The target was a lipocalin-like domain-containing protein from Bacteroidales.

Target sequence: MKKIPTTGALLLLLWSCGGMSRQAKEIAGDYYNVQLSSELPVLELKKDGTSVVRNIAPDVLVMEVDGTWEIQGDSLIIVNDLNRKRLKGDTAIAGDIAPRIARKISSHDAHSITLSKDNIDYMYIRHHKESEK

Starting nanobody, numbered sequentially along the chain: EVQLVESGGGLVQAGGSLRLSCAASGFTISGYIMTWYRQAPGKEREWVAAISDKGIARYADSVKGRFTISRDNSKNTVYLQMNSLKPEDTAVYYCNVFPIIDNIDTPNYWGQGTQVTVSS

In silico complex, binder last:
Amino acid sequence: MKKIPTTGALLLLLWSCGGMSRQAKEIAGDYYNVQLSSELPVLELKKDGTSVVRNIAPDVLVMEVDGTWEIQGDSLIIVNDLNRKRLKGDTAIAGDIAPRIARKISSHDAHSITLSKDNIDYMYIRHHKESEK
Amino acid sequence: EVQLVESGGGLVQAGGSLRLSCAASGFTISGYIMTWYRQAPGKEREWVAAISDKGIARYADSVKGRFTISRDNSKNTVYLQMNSLKPEDTAVYYCNVFPIIDNIDTPNYWGQGTQVTVSS
């Protein structure tokens, strides 16, 4: 019988007490695709190690799911909590939720992150509210 | 390079038909929700139709019963069959893609669109 708690416990321990890596602190933020929405980020990578992933089809469907995230090497890892999903709009066209997302980080700066999948780069804009941090 | 290219627009008489195509390159459309939107001069862009990766289609009320969205994943193409066209259907038509949650990566393009003009 395999151990159940490995992934969740590890992620929580990495973010406890502000133990987040310097790279993760630089990456944490809200990331937008303004062609989909100027109001809702598609990725929320929070400093407490939690995340929200949103798929937005304007005027049709918004799907979002809570999870946790971390940086492993040069990759962003998101683990979605399948019990914490929310849908608004036409739920009949909604797809399945991946329990885990892994993407290579091609680049990042204060204004954007570029994630790679299948040798295609996808850029997301960080919309910084001036820091209250 | 990721592209969506709309085609098939033109000038057509009221009551006529057109078939729009949206050809994707640089990514595969399987695993995405494919959509059509339209924008008439001086108006906001409006949703027309969507089709899920499993083939479930949905339509705006204004086009229901007249338009049919379809996809052919083997040709990486989405279609909009437009029948019984009305002058109010005159617009630039755009296709777009939206990821399902298991595909967070959106090739976020509004292409140039294809013009549909319906004359009375």

All structures and binding changes described here were computed predictions, and none was measured in the lab.

The first design, I33S in the binder's CDR1, was predicted to be tolerated. Ile33 had packed against Ile93, in a helix of the target, whereas serine hydrogen-bonded to that residue's backbone. The polar contact may have offset the lost packing, but with no net gain the starting nanobody remained the parent sequence.

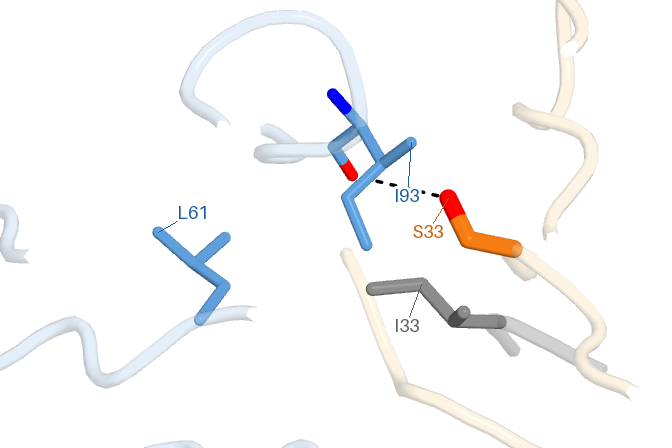
I33S beside target Leu61 and Ile93, with the old side chain in gray, the new one in orange and target residues in blue. Here and below, any dashes link polar atoms that lie close in one sampled model; a bond that most other predictions lack is treated as absent in the text.

With S52D in CDR2, the modelled interface deteriorated. The binder's Ser52 had also rested against target Ile93. A charged carboxylate may be costly to bury beside that hydrophobic side chain, but the design had no reliable pose, so the explanation remained tentative. Serine was kept.

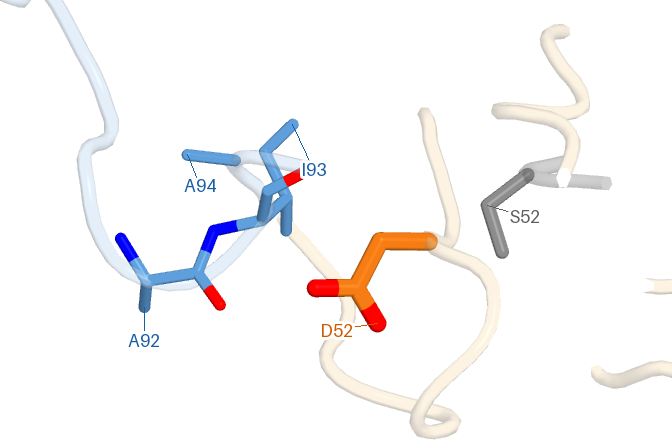
S52D with target Ala92, Ile93 and Ala94.

N103Q in CDR3 left predicted affinity essentially unchanged. The binder's Asn103 had hydrogen-bonded to Lys117 on a target strand, while the longer glutamine only grazed target Asn55. Elsewhere, binder Asp105 gained a hydrogen bond to target Tyr124, and binder Ile100 lost its backbone bond to Asn55. The Lys117 bond thus seemed replaceable, though the substitution was not adopted.

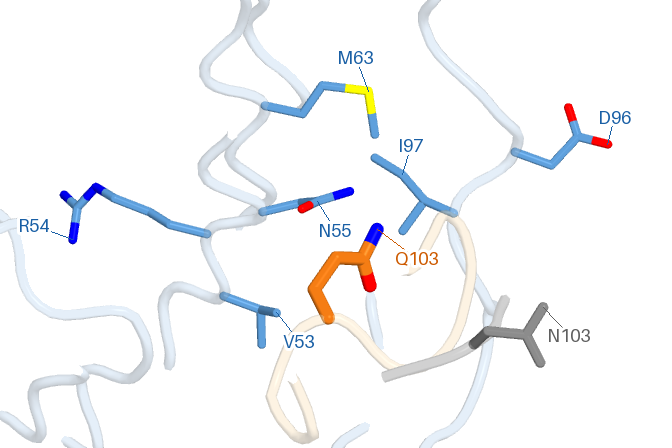
N103Q with target Asn55, Asp96 and nearby residues, the old binder laid onto the new pose.

The CDR2 substitution R58K made no appreciable difference to the modelled interface. Like arginine, lysine packed against Asp90 in a target loop and formed a salt bridge with it. Either long, positively charged side chain apparently served this acidic partner, and the parent sequence kept arginine.

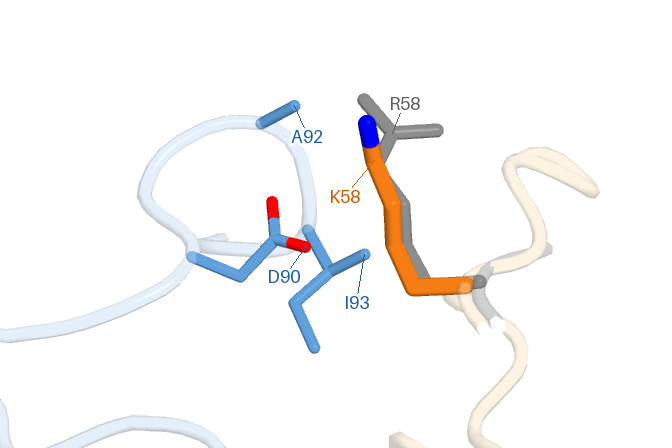
R58K with target Asp90, Ala92 and Ile93.

When I104Q/P107Y was introduced into CDR3, predicted affinity fell. Binder Ile104 had packed against target Ile101 and made a backbone hydrogen bond to target Tyr124, while binder Pro107 lay against target Tyr122. Making the first position polar and the second bulkier and less rigid could each have disturbed this fit. The pose was too uncertain to show new contacts, and neither substitution could be blamed alone. Both were dropped.

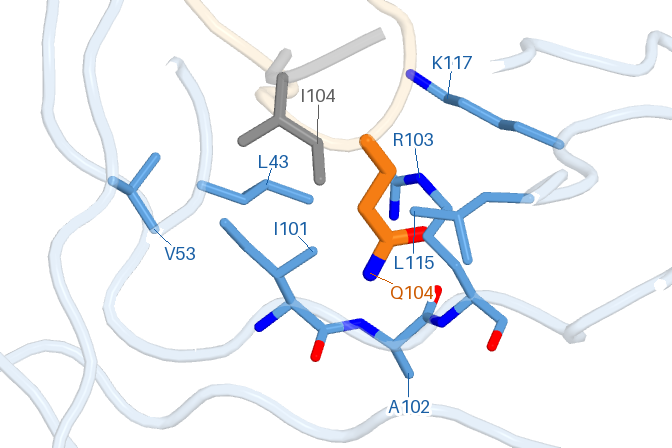
I104Q with target Ile101, Arg103 and nearby residues, the variant laid onto the earlier design's pose.

For I33L in CDR1, predicted affinity increased. Leucine packed against target Ile93 just as isoleucine had, while binder Ile100 lost its backbone bond to target Asn55 and binder Pro107 lost its packing on target Tyr122. These contacts did not explain the gain. Leucine branches farther from the backbone and perhaps fitted the site more comfortably than isoleucine or the small serine. This design became the parent sequence.

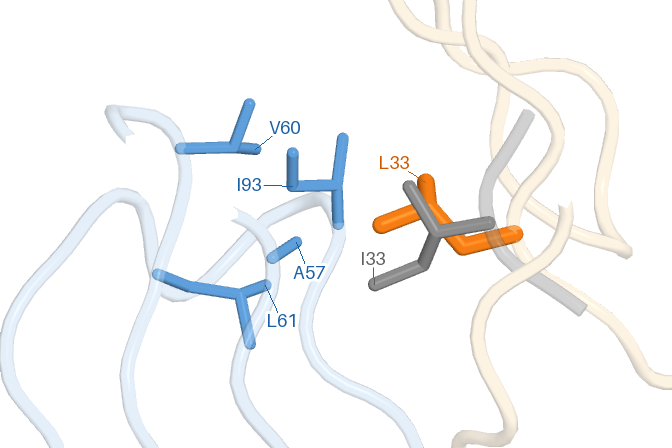
I33L with target Ala57, Val60, Leu61 and Ile93.

I100G in CDR3 was predicted to be neutral. The binder's isoleucine had packed against target Gly95, whereas glycine made a backbone-to-backbone hydrogen bond with target Asp96. A large side chain therefore seemed unnecessary here, but the parent sequence stayed as it was.

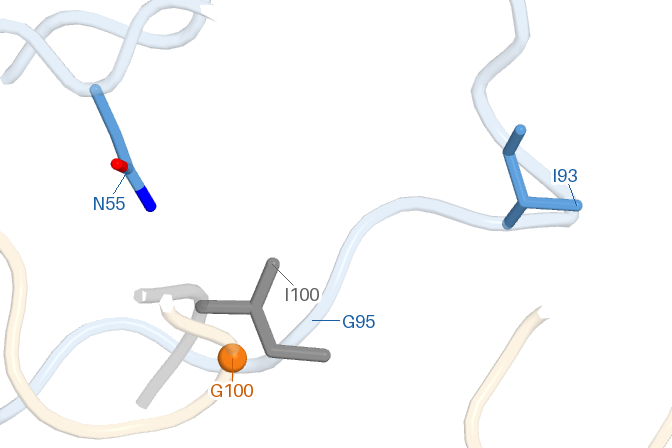
I100G with target Asn55, Ile93 and Gly95.

The CDR3 pair D102V/D105F also left predicted affinity about level. In the parent sequence, the binder's Asp102 and Asp105 formed salt bridges with target Lys117 and Arg103, respectively, and Asp105 also hydrogen-bonded to target Tyr124. Val102 instead packed among target Val53, Asn55, Met63 and Ile97 and bonded to the backbone of Asp96. Phe105 retained only the packing on target Tyr122. New hydrophobic contact may have balanced the lost polar interactions, although the individual effects were unresolved. Neither substitution was kept.

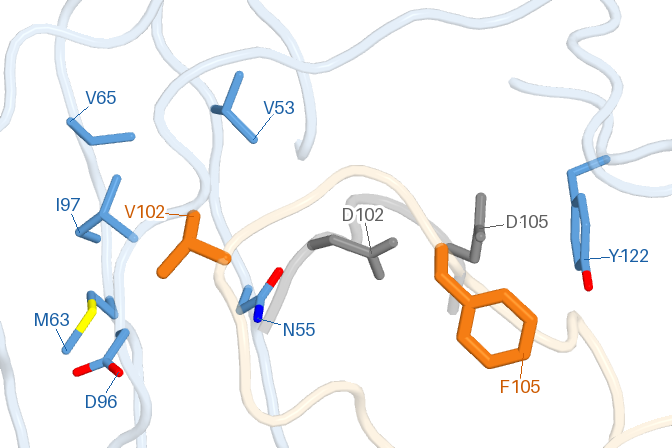
D102V/D105F with target Val53, Met63, Tyr122 and nearby residues, the old binder laid onto the new pose.

F98P, near the start of CDR3, was predicted to be damaging. The binder's phenylalanine had spanned target Leu36, Ile56, Ala57 and Pro58, but proline reached only Ala57. The neighboring binder Pro99 picked up contact with Leu36, apparently without making up the difference. Proline was probably too short or too constraining to cover this hydrophobic patch, and it was discarded.

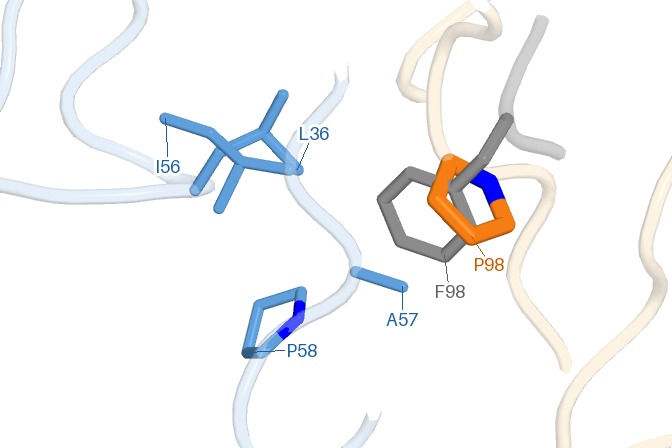
F98P with target Leu36, Ile56, Ala57 and Pro58.

With F98M/P99G in the same stretch, the modelled interface improved. Methionine gave up the ring's contacts with target Leu36 and Pro58, kept Ile56 and Ala57, and reached Asn55, Leu61 and Met63 on the target's strands. Binder Gly99 only brushed Asn55, to which proline had made a backbone hydrogen bond. A flexible hydrophobic side chain beside a freer backbone plausibly settled better against the strands, though this design could not divide the credit. Both substitutions joined Leu33 in the parent sequence.

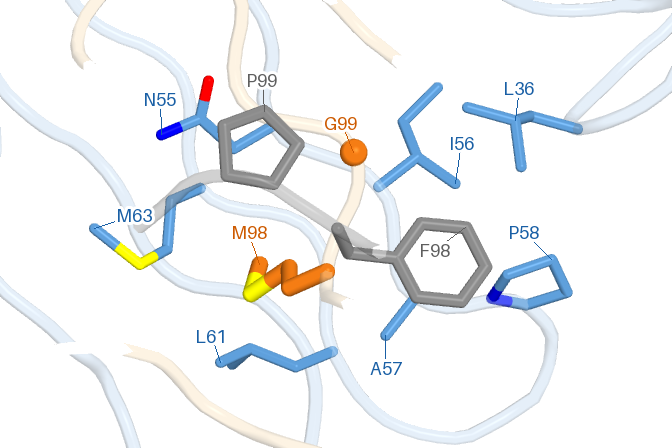
F98M/P99G with target Asn55, Ile56, Leu61, Met63 and nearby residues.

Predicted affinity decreased with G99D. Where the binder's glycine had scarcely met target Asn55, aspartate restored a backbone hydrogen bond to it, and binder Ile104 gained packing on target Val53. The added contacts did not account for the decline. Aspartate may have restricted the loop or brought in a charge with no partner. Glycine stayed.

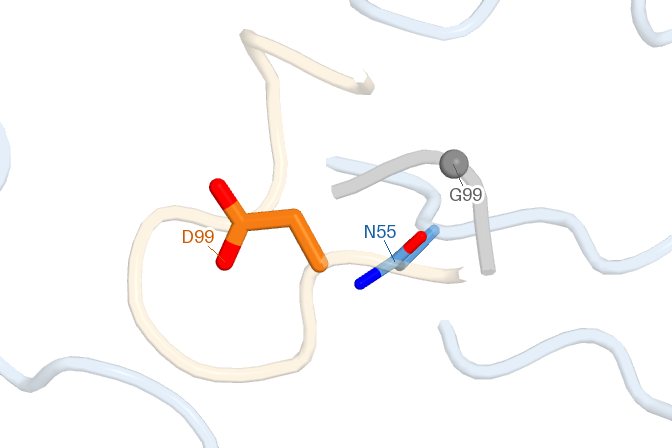
G99D with target Asn55, the old binder laid onto the new pose.

I100G, now made alongside Met98 and Gly99, was predicted to be advantageous. Isoleucine had only skimmed target Asn55, and glycine lay just as lightly against Leu36, Arg54 and Asn55. The gains appeared elsewhere: binder Ile101 packed on target Ile101, binder Asp105 hydrogen-bonded to target Tyr124, and binder Tyr109 packed on target Gln35. Adjacent glycines probably let CDR3 reseat itself, which could explain why the same substitution had been neutral beside Phe98 and Pro99. This design became the parent sequence.

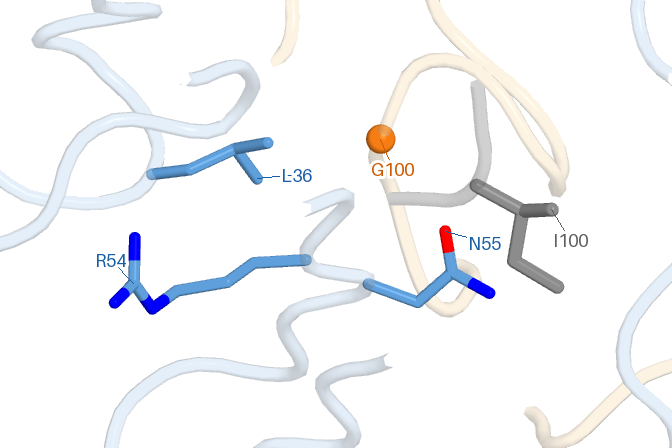
I100G with target Leu36, Arg54 and Asn55.

On the reversion M98F, predicted affinity fell sharply. Phenylalanine touched the same target residues as methionine, namely Asn55, Ile56, Ala57, Leu61 and Met63, but the pose shifted. Binder Gly99 lost a backbone hydrogen bond with target Ile56, binder Ile101 left target Ile101, and binder Asp102 lost its bond to the backbone of target Ala98. The rigid ring, workable in the original loop, apparently fitted this glycine-rich version poorly. Methionine mattered in its own right here and was retained.

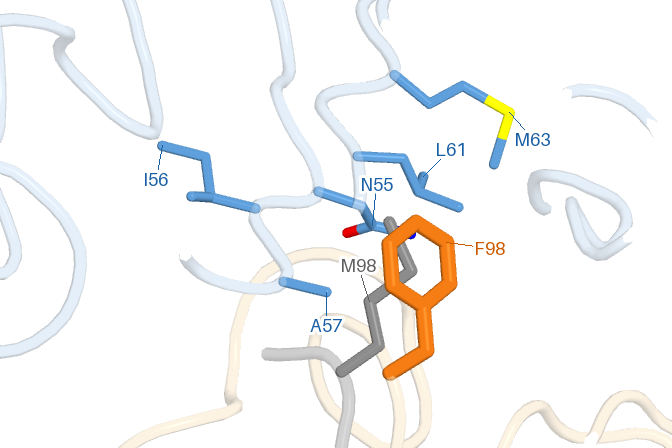
M98F with target Asn55, Ile56, Ala57, Leu61 and Met63.

A50R/G100W, in CDR2 and CDR3, was predicted to be severely damaging. Both original side chains had made only slight contact. Binder Arg50 now packed on target Val60, and binder Trp100 on target Asn55, Leu61, Met63, Ala94 and Gly95. The pose shifted, and although binder Asp102 gained salt bridges to target Arg103 and Lys117, the framework's Tyr37 and Trp47 lost their hold on target Pro58 and Val60. The added bulk probably pushed the framework off this target loop, but either substitution could have been responsible. Neither was kept.

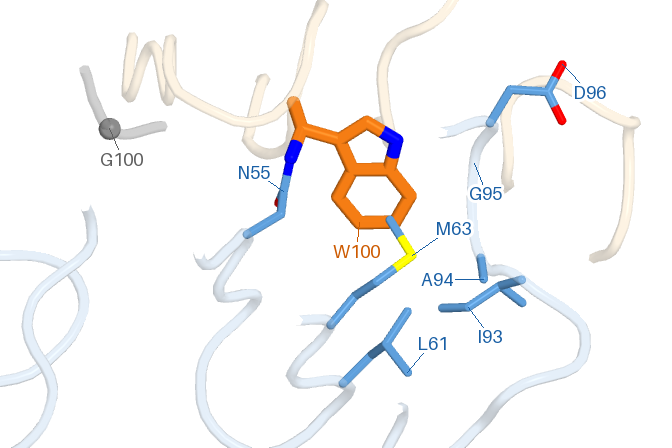
G100W with target Asn55, Leu61, Met63 and nearby residues, the old binder laid onto the new pose.

With P107N in CDR3, the modelled interface deteriorated. The binder's proline had packed against target Tyr122 and made a backbone hydrogen bond to target Gln35, whereas asparagine packed on target Leu36 instead. Binder Asp102 and Asn103 also lost packing on target Ala98 and Asn55, respectively. Proline's ring likely helped hold the loop in shape, consistent with the decline of the earlier design containing P107Y. Proline stayed.

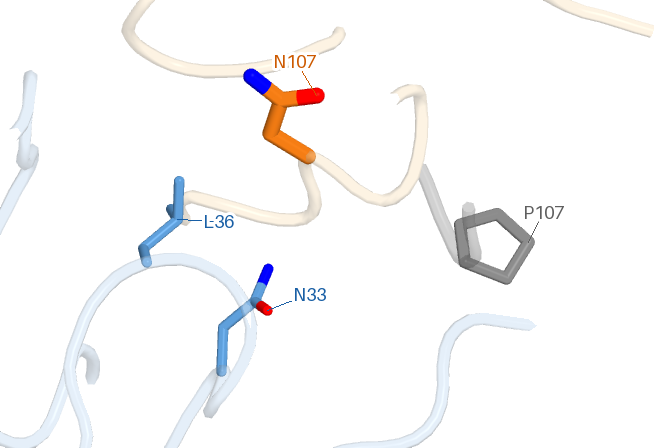
P107N with target Asn33 and Leu36, the old binder laid onto the new pose.

The best design overall carried I33L/F98M/P99G/I100G. Its predicted affinity was far above that of the starting nanobody, and its interface was modelled with confidence.

Final sequence: EVQLVESGGGLVQAGGSLRLSCAASGFTISGYLMTWYRQAPGKEREWVAAISDKGIARYADSVKGRFTISRDNSKNTVYLQMNSLKPEDTAVYYCNVMGGIDNIDTPNYWGQGTQVTVSS

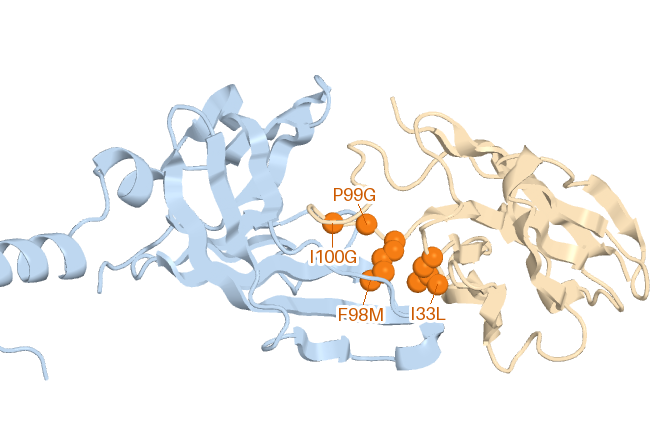
The final complex, with the target in pale blue, the binder in pale orange and side chains that differ from the start as orange spheres.

Against this target, the predictions favored a flexible hydrophobic methionine at binder position 98, lying across target Asn55, Ile56, Ala57, Leu61 and Met63, followed by glycines at 99 and 100 that seemed to let CDR3 settle. Around target Ile93 they favored the binder's Leu33 and small, uncharged Ser52, with a positive side chain at 58 facing target Asp90. The binder's framework residues Tyr37 and Trp47, never varied, held target Pro58 and Val60. Farther along the binder, Asp105 and Pro107 engaged target Tyr122, while Pro107, Tyr109 and Trp110 hydrogen-bonded to target Gln35. Binder positions 102, 103 and 105 appeared more forgiving, at least before the loop was remodelled.

The predictions disfavored aspartate at binder positions 52 and 99, proline at 98, phenylalanine at 98 once the glycines were present, and replacement of Pro107. They also weighed against combined bulk at 50 and 100, where extra contacts came at the expense of the framework's fit against the target.